# Variants of a minibinder against an integrase catalytic domain-containing protein

The target was an integrase catalytic domain-containing protein from Eubacteriales.

Target sequence: MNHKDAKHFTWDQRLTLERMLKKGFTKAAIASALGKCERSIYYEINRGLCVQQTSGYEFIEVYCPEVAERRYREFLKEKGRDLKIGKDHALARRLEELVMVHGYAPGAALAEIRNNGEVYDTVICENTLYNYIYRGDVFLQLTPEHLHNKGRRHYAANSKRQAARSSNGKSIETRPQEVKARGSFGHWEMDSIMGCKGSKKALLVLTERRTRMGIVMLLEDHTAASVVKAINRLERRFGKLFYKLFKSITVDNGCEFQDFEGIEAAHRRKGKRTVVFFCHPYSAFERGSNENMNRLIRRFFPKGTSFDTVTPEEVRAAEKWVNSYPRKLLGWQSAATLFEKELLSA

Starting binder sequence: GESDDDRRRRNRRRSRRNIRRVNRQIRRAKRLMKRSPRNSPDWFKYLRAWHASKRAKKIIKKAAREDDDDLSESLLNILPFLWGVPPD

A model of the two together, with the target as the first chain:
């Protein structure tokens, strides 16, 4: 105990590390100042890493000395016990696959295993999985760096420039009460995602409000005519089920949605195929399901993407990923699973 | 036009075709499941698809009794899309 282990951080060293990180010092400079190697600094930063939400709805990772100290004490307790996953190589490799290859958060990876009915020698909870990732000595390849690309949620919330004009369509206020409360199936939110400046093509995204099932289609251009053509293709794809599954579609007041009569007009039966509702001007929060869907889609098509270079195959892959992803807000079920249950319970 | 007997015969042919289609989907899901290592992620995925196909068959059989083969065809067209099961 009394040899001053070079790998052990004292409380004062943890406080110094925190201050130097806040001041922007490099890991090399911190290592020199603390008499540690850079590898030791890397492991300590990861040991104390915690997620905080900023006032701007942004999640950032910061080093917390208290968290590092607590996790170190827990590590010492566990060192006297066999690690739960250390001998279960199949589970470890599966978790590495889900997080590293498929981009799942640790909670989603565990949910995927559970939802599939996969059986392994060990069972671990989300907290234990996070601890194992941050320890750096459990997984062959999986590191905290594989987590950093997920979890950043950046709201450009009130910067969305909605057209100030009202439409002649039905207001969102006229939606039936059960639609407003997300209590019934078959009610969608629709939005478009723009590419970089100069991009002709765009994405059309529909999100079913109860199940969060997403449909993503490539538009040839960002026009009302292209939106109507896309809905015509959906009517053809879904056939008679379109009229049961698309009871309403809610849109913002964007120019691409102003041909609401074209969106509503059925091509495979008499009358209307759906009912279009319009959000109030500047009221994007009324379509919160699309905001969450669009964030997931942006992982595949970052801001600045030219959709002119995007293939239909890439759009289908993104759609499939989003719909298969186990989501905490859905009780760790996927949107596709919930949508299927609704479709087949009819 | 078409006589009532001709319409009934056409409806029965459509219904039988749709039942054959869902039966093929059930067999394909089971085949994919058996070709997957037991208790693997793919094995469980195809097991769920097999169960969902059997539920779809019940809906298709009901639709046949109600002369609603348009519903059956719509359902059969979208099910592979939902499962992510490759076409055979």
């Amino acid at each position: 105990m009394n040899h001053k282990d070079a790998k052990h951080f004292t409380w004062d060293q943890r406080l110094t590390l925190e201050r130097m990180l806040k001041k922007g010092f490099t890991k090399a400079a911190i290592a020199s100042a603390l008499g540690k190697c850079e590898r030791s600094i890397y492991y300590e930063i990861n040991r104390g890493l915690c997620v905080q939400q900023t006032s701007g709805y942004e999640f950032i990772e910061v080093y917390c000395p208290e968290v590092a100290e607590r996790r170190y004490r827990e590590f010492l307790k566990e060192k006297g016990r066999d690690l739960k996953i250390g001998k279960d190589h199949a589970l470890a490799r599966r978790l590495e696959e889900l997080v590293m290859v498929h981009g799942y958060a640790p909670g989603a990876a565990l949910a995927e295993i559970r939802n599939n009915g996969e059986v392994y020698d060990t069972v671990i909870c989300e907290n234990t999985l996070y601890n194992y990732i941050y320890r750096g000595d459990v997984f062959l390849q999986l590191t905290p760096e594989h987590l950093h690309n997920k979890g950043r949620r950046h709201y450009a919330a009130n910067s969305k420039r909605q057209a100030a004009r009202s439409s002649n369509g039905k207001s969102i206020e006229t939606r039936p009460q059960e639609v407003k409360a997300r209590g019934s199936f078959g009610h969608w939110e629709m939005d478009s995602i723009m590419g970089c400046k100069g991009s002709k093509k765009a994405l059309l995204v529909l999100t079913e409000r109860r199940t969060r099932m997403g449909i993503v289609m490539l538009l040839e251009d960002h026009t009302a005519a292209s939106v109507v053509k896309a809905i015509n293709r959906l009517e053809r794809r879904f056939g008679k089920l379109f009229y049961k599954l698309f009871k309403s579609i809610t849109v913002d007041n964007g120019c691409e949605f102003q041909d609401f009569e074209g969106i509503e007009a059925a091509h495979r039966r008499k009358g209307k195929r759906t009912v279009v509702f319009f959000c109030h001007p500047y009221s994007a929060f009324e379509r919160g399901s699309n905001e969450n869907m669009n964030r997931l889609i942006r992982r595949f098509f970052p801001k600045g993407t030219s959709f002119d270079t995007v293939t239909p195959e890439e759009v289908r892959a993104a759609e499939k990923w989003v719909n298969s992803y186990p989501r905490k807000l859905l009780g760790w079920q996927s949107a596709a699973t919930l949508f299927e249950k609704e479709l087949l319970s009819a | 036009g078409e006589s009532d007997d001709d319409r009934r015969r056409r409806n029965r042919r459509r219904s039988r075709r749709n039942i054959r289609r869902v039966n093929r989907q059930i067999r394909r899901a089971k085949r994919l499941m058996k070709r997957s290592p037991r208790n693997s992620p793919d094995w469980f995925k195809y097991l769920r698809a097999w169960h969902a196909s059997k539920r779809a068959k019940k809906i298709i059989k009901k639709a046949a009794r109600e002369d609603d083969d348009d519903l059956s065809e719509s359902l059969l067209n979208i099910l592979p899309f939902l499962w992510g099961v490759p076409p055979d």

All structures were computed, and each mutation's effect was judged from a prediction model's score for the interface, not measured.

## p.Ala52Phe

Ala52, in the binder's second helix, grazed target Glu340 and Leu344. Replacing it with phenylalanine left predicted binding essentially unchanged, and the starting design remained the parent, the best design so far. The ring rested against both target residues, but this closer contact brought no evident benefit.

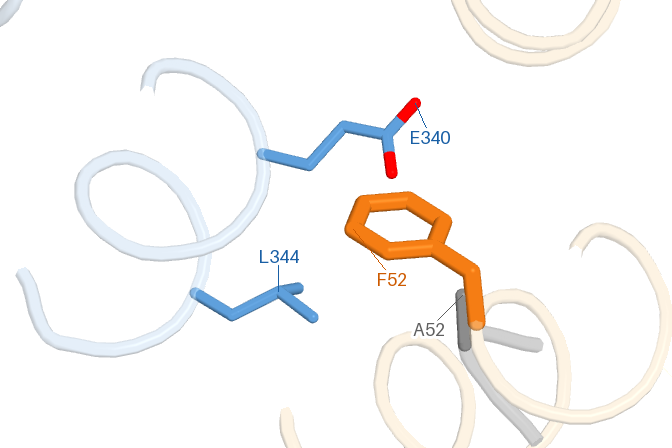
The p.Ala52Phe site, with the old side chain in gray, the new one in orange, and target Glu340 and Leu344 in blue. The close-ups each come from a single predicted structure, whose polar contacts are dashed; the text goes by what most predictions agree on, which may be fewer bonds.

## p.Ser74Asn

Ser74, in the binder's third helix, hydrogen-bonded to the backbone of target Phe238 and Lys240 and lay against Gly239 and Leu241. Asparagine here was computed to be unfavorable, and the parent was kept. The candidate could not be placed reliably on the target. Serine's short reach probably suited a close approach to the backbone that the longer amide could not reproduce.

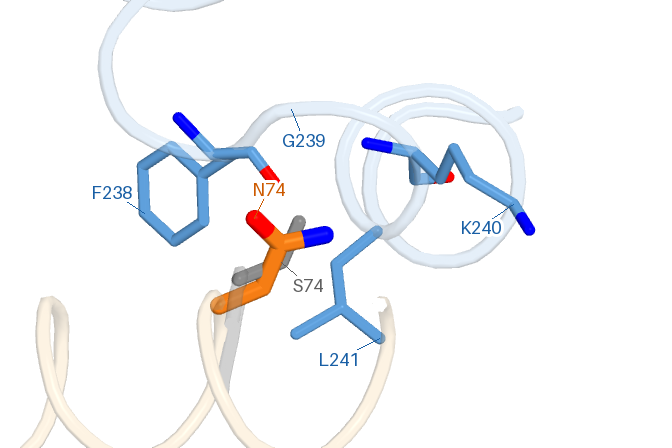
The p.Ser74Asn site beside target Phe238, Gly239, Lys240 and Leu241.

## p.Arg48Ile

From the second helix, binder Arg48 made hydrogen bonds to target Asn116 and the backbone of Asn115. Its mutation to isoleucine was predicted to diminish binding and was not retained. No dependable arrangement of the complex emerged, but a short hydrocarbon side chain cannot donate these bonds, which may explain the loss.

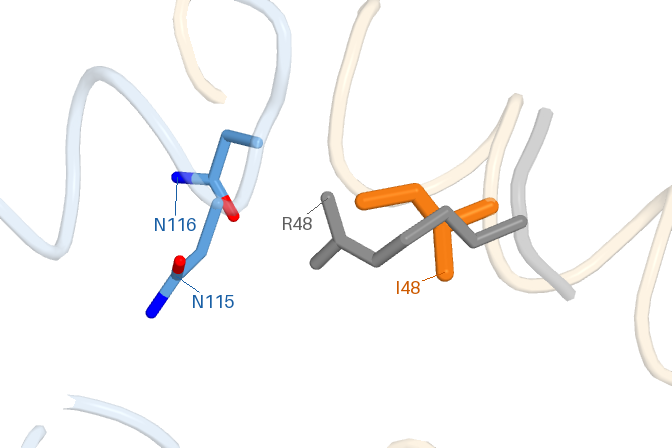
The p.Arg48Ile site with target Asn115 and Asn116.

## p.Leu47Arg/p.Ala56Ile

This candidate changed two residues of the binder's second helix: Leu47, which had no persistent contact with the target, and Ala56, which only brushed target Leu344. It was superior by the score and became the parent.

Arg47 likewise found no lasting partner, and Ile56 still only skimmed Leu344. Farther away, binder Phe81 gained contacts with target Gly214, Ile215 and Phe238. The local contacts did not explain the improvement, and neither mutation could be credited alone.

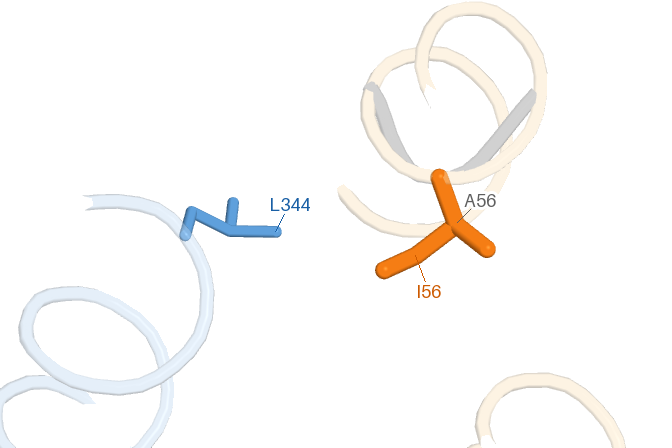
The p.Ala56Ile site near target Leu344, with the old binder superposed on the new pose.

## p.Gly84Pro

Gly84, in the loop after the binder's third helix, made glancing contact with target Lys320. Proline in its place was predicted to boost binding and was carried forward. Its ring settled against Lys320, whose long side chain offers some nonpolar surface. Proline also restricts the backbone far more than glycine, so it may have steadied the loop.

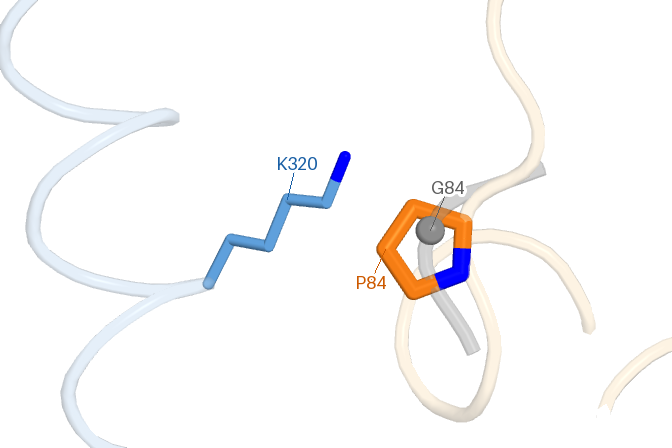
The p.Gly84Pro site with target Lys320.

## p.Arg55Asn

Binder Arg55, in the second helix, formed a salt bridge with target Glu340 and leaned on Leu344. The asparagine candidate was inferior by the score, so arginine stayed. Asn55 preserved the contact with Leu344 but not the salt bridge, suggesting that a long, positively charged side chain was valuable opposite the glutamate.

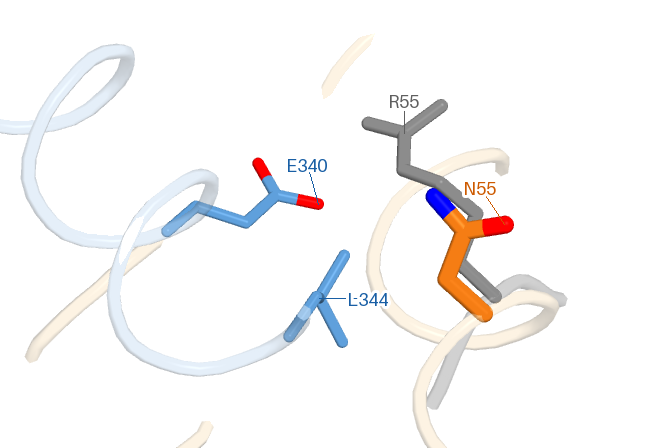
The p.Arg55Asn site with target Glu340 and Leu344.

## p.Ile56Phe

Ile56 of the binder's second helix, only just within reach of target Leu344, was changed to phenylalanine. The mutation was computed to be strongly favorable, and this candidate became the parent.

Phe56 lay against Glu340, Leu343 and Leu344 on one face of a target helix. The broad ring probably covered a largely nonpolar patch that alanine and isoleucine had scarcely reached. Among other shifts, binder Leu82 gained contact with target Met213, while binder Trp83 lost its packing against Glu340. Binder Lys45 also came near the like-charged target Lys320, a possible cost that did not cancel the gain.

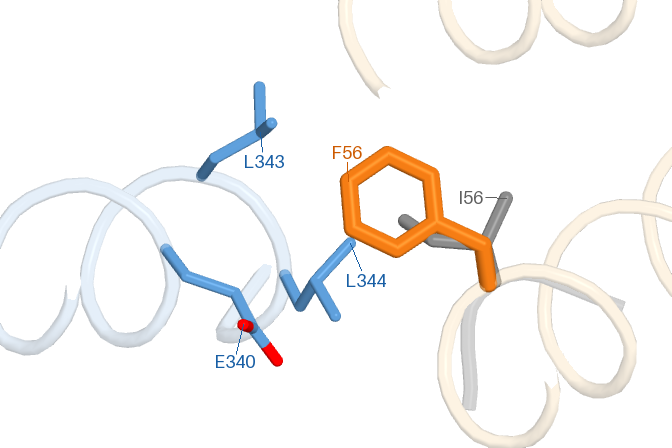
The p.Ile56Phe site with target Glu340, Leu343 and Leu344.

## p.Ser74Arg

In the parent's third helix, Ser74 still bonded to the backbone of target Phe238 and Lys240 and touched Leu241. Arginine at this position was predicted to diminish binding greatly and was set aside. The modelled complex was too uncertain for its contacts to be read. As with asparagine, the likely difficulty was fitting a larger group where a small hydroxyl had met the backbone.

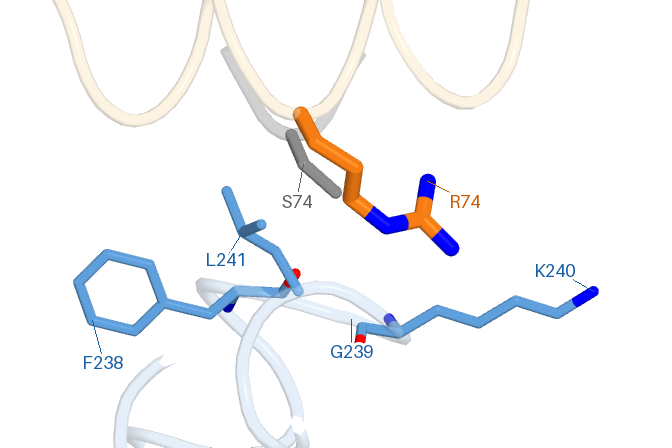
The p.Ser74Arg site beside target Phe238, Gly239, Lys240 and Leu241.

## p.Phe81Tyr

Phe81, in the binder's third helix, sat among target Met213, Ile215, Phe238 and Glu319. Tyrosine was about level with it by the score, and the parent stood. Tyr81 kept most of these neighbors, exchanged Phe238 for target Arg237, and added a hydrogen bond to Glu319. That bond may only have repaid the cost of removing the hydroxyl from water.

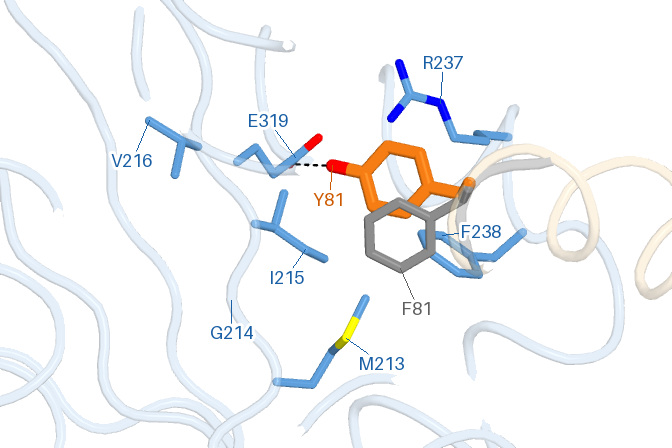
The p.Phe81Tyr site among target residues including Met213, Ile215, Arg237, Phe238 and Glu319.

## p.Phe56Tyr/p.Ile78Ala

Binder Phe56, in the second helix, covered target Glu340, Leu343 and Leu344, while binder Ile78, in the third, nestled against target Phe238, Leu241 and Leu343. Changing them to tyrosine and alanine, respectively, was computed to be highly unfavorable, and neither mutation was kept.

The candidate had no trustworthy placement on the target. Shortening Ile78 could have left a hollow in the hydrophobic interface, and the tyrosine hydroxyl could have been poorly accommodated, but the two effects could not be separated.

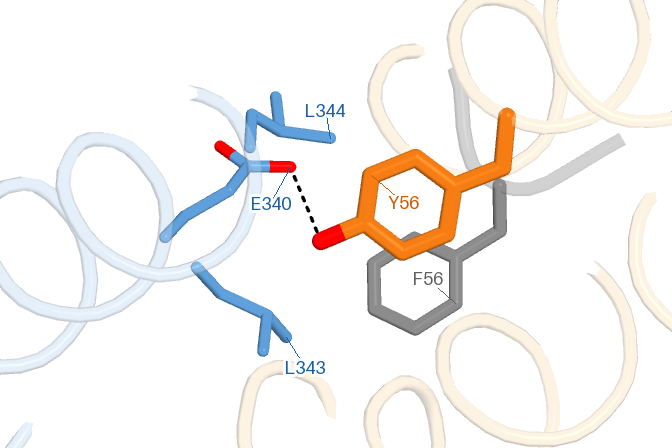
The p.Phe56Tyr site with target Glu340, Leu343 and Leu344.

## p.Leu82Lys

Leu82, in the binder's third helix, contacted target Met213, Phe339 and Glu340. With lysine there, the candidate was far inferior by the score and was dropped. Its position on the target was uncertain. Burying a charge beside methionine and phenylalanine probably cost more than any pairing with the nearby glutamate could return.

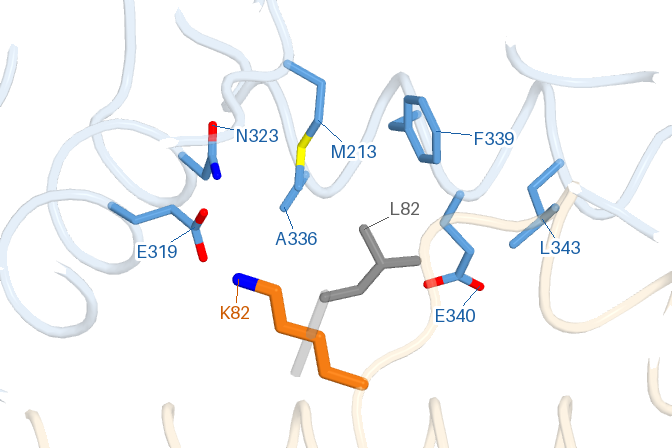
The p.Leu82Lys variant superposed on the earlier design's pose, amid target residues including Met213, Phe339 and Glu340.

## p.Arg55Asn alongside Phe56

The mutation of binder Arg55 to asparagine recurred in a parent that now carried Phe56, with the arginine still salt-bridged to target Glu340. It was again predicted to diminish binding and was not adopted. This time Asn55 hydrogen-bonded to Glu340, and binder Ile78 lost contact with target Leu343. A neutral hydrogen bond was apparently an incomplete substitute for the charge pair.

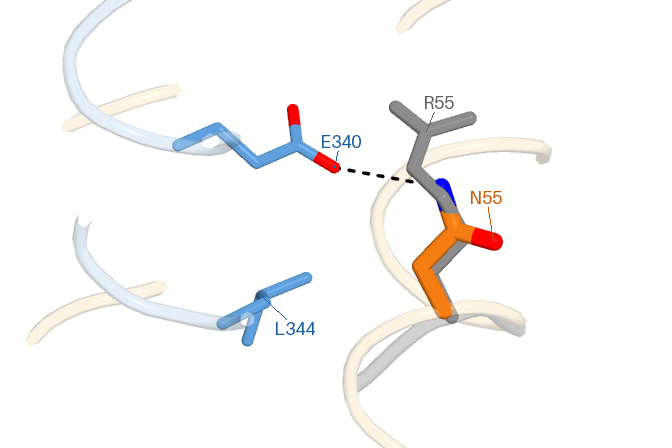
The p.Arg55Asn site beside target Glu340 and Leu344.

## p.Asp68Gln

Asp68, in the loop before the binder's third helix, formed a salt bridge with target Lys240. The change to glutamine was computed to be unfavorable, leaving the parent in place. Gln68 held no consistent contact with the target. Binder Asp70 took up a salt bridge with Lys240, but this did not seem to compensate for the missing charge at position 68.

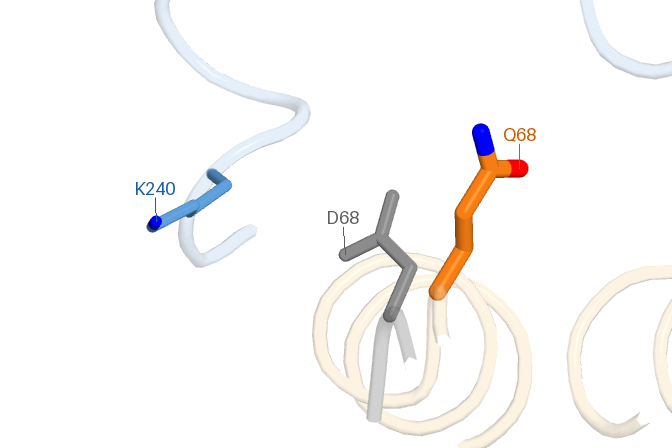
The p.Asp68Gln site with target Lys240.

## p.Pro41Ser

Pro41, early in the binder's second helix, rested on target Arg94 and Glu97. Serine was predicted to boost binding, and the mutation was retained.

Ser41 hydrogen-bonded to target Arg94, Glu97 and His102 and lay against the histidine, while its backbone also bonded to Glu97. Binder Phe44 gained contact with Arg94. Serine supplies a hydroxyl and a backbone NH, both absent in proline, which probably made it a better match for this polar patch.

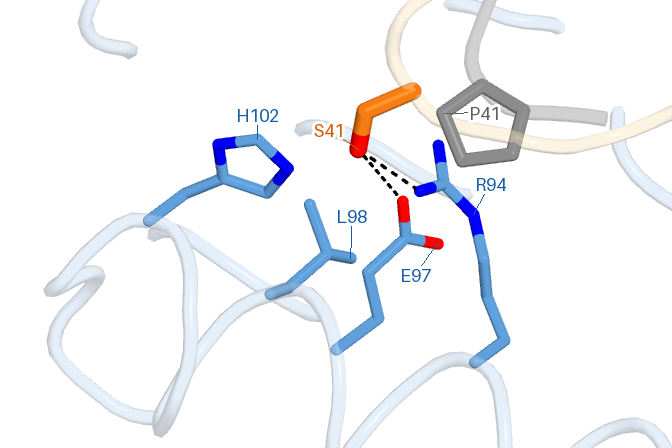
The p.Pro41Ser site with target Arg94, Glu97, Leu98 and His102.

## The combination p.Pro41Ser/p.Leu47Arg/p.Ala56Phe/p.Gly84Pro

The best design of the series differed from the start by these four mutations. It was far superior to the start by the score, and its interface was predicted with confidence. In this complex, binder Arg47 hydrogen-bonded to the backbone of target Asn116, although its own contribution was never isolated.

Final binder sequence: GESDDDRRRRNRRRSRRNIRRVNRQIRRAKRLMKRSPRNSSDWFKYRRAWHASKRFKKIIKKAAREDDDDLSESLLNILPFLWPVPPD

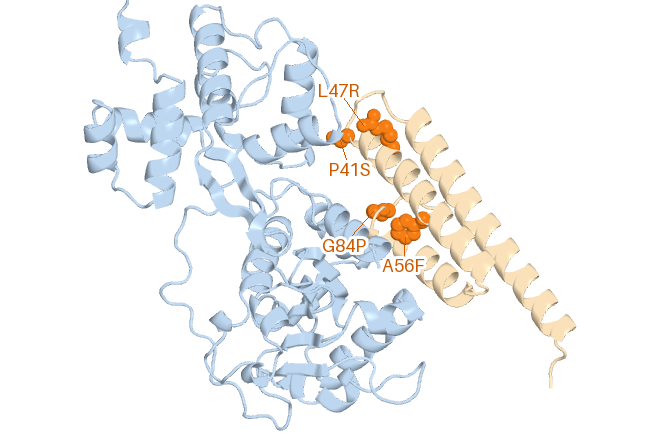
The final complex, with the target in pale blue, the binder in pale orange, and side chains that differ from the start as orange spheres.

The predictions favored a hydrophobic center, with binder Leu71, Leu75, Ile78, Phe81 and Leu82 spread over target Met213, Ile215, Phe238, Leu241, Phe339 and Leu343. Phenylalanine at binder position 56 extended this cover along target Leu343 and Leu344, whereas the same ring at 52 added nothing evident. Position 81 accepted phenylalanine or tyrosine, and proline was preferred to glycine at 84.

Around that center, they favored polar groups matched in reach and charge. These were serine at binder position 41 for target Arg94, Glu97 and His102, and serine at 74 for the target backbone, together with arginine at 48 for target Glu112 and Asn116, arginine at 55 for Glu340, and aspartate at 68 for Lys240. The binder changes to avoid, by these predictions, were larger side chains at 74, lysine at 82, loss of the charged side chains at 48, 55 or 68, and tyrosine at 56 combined with alanine at 78.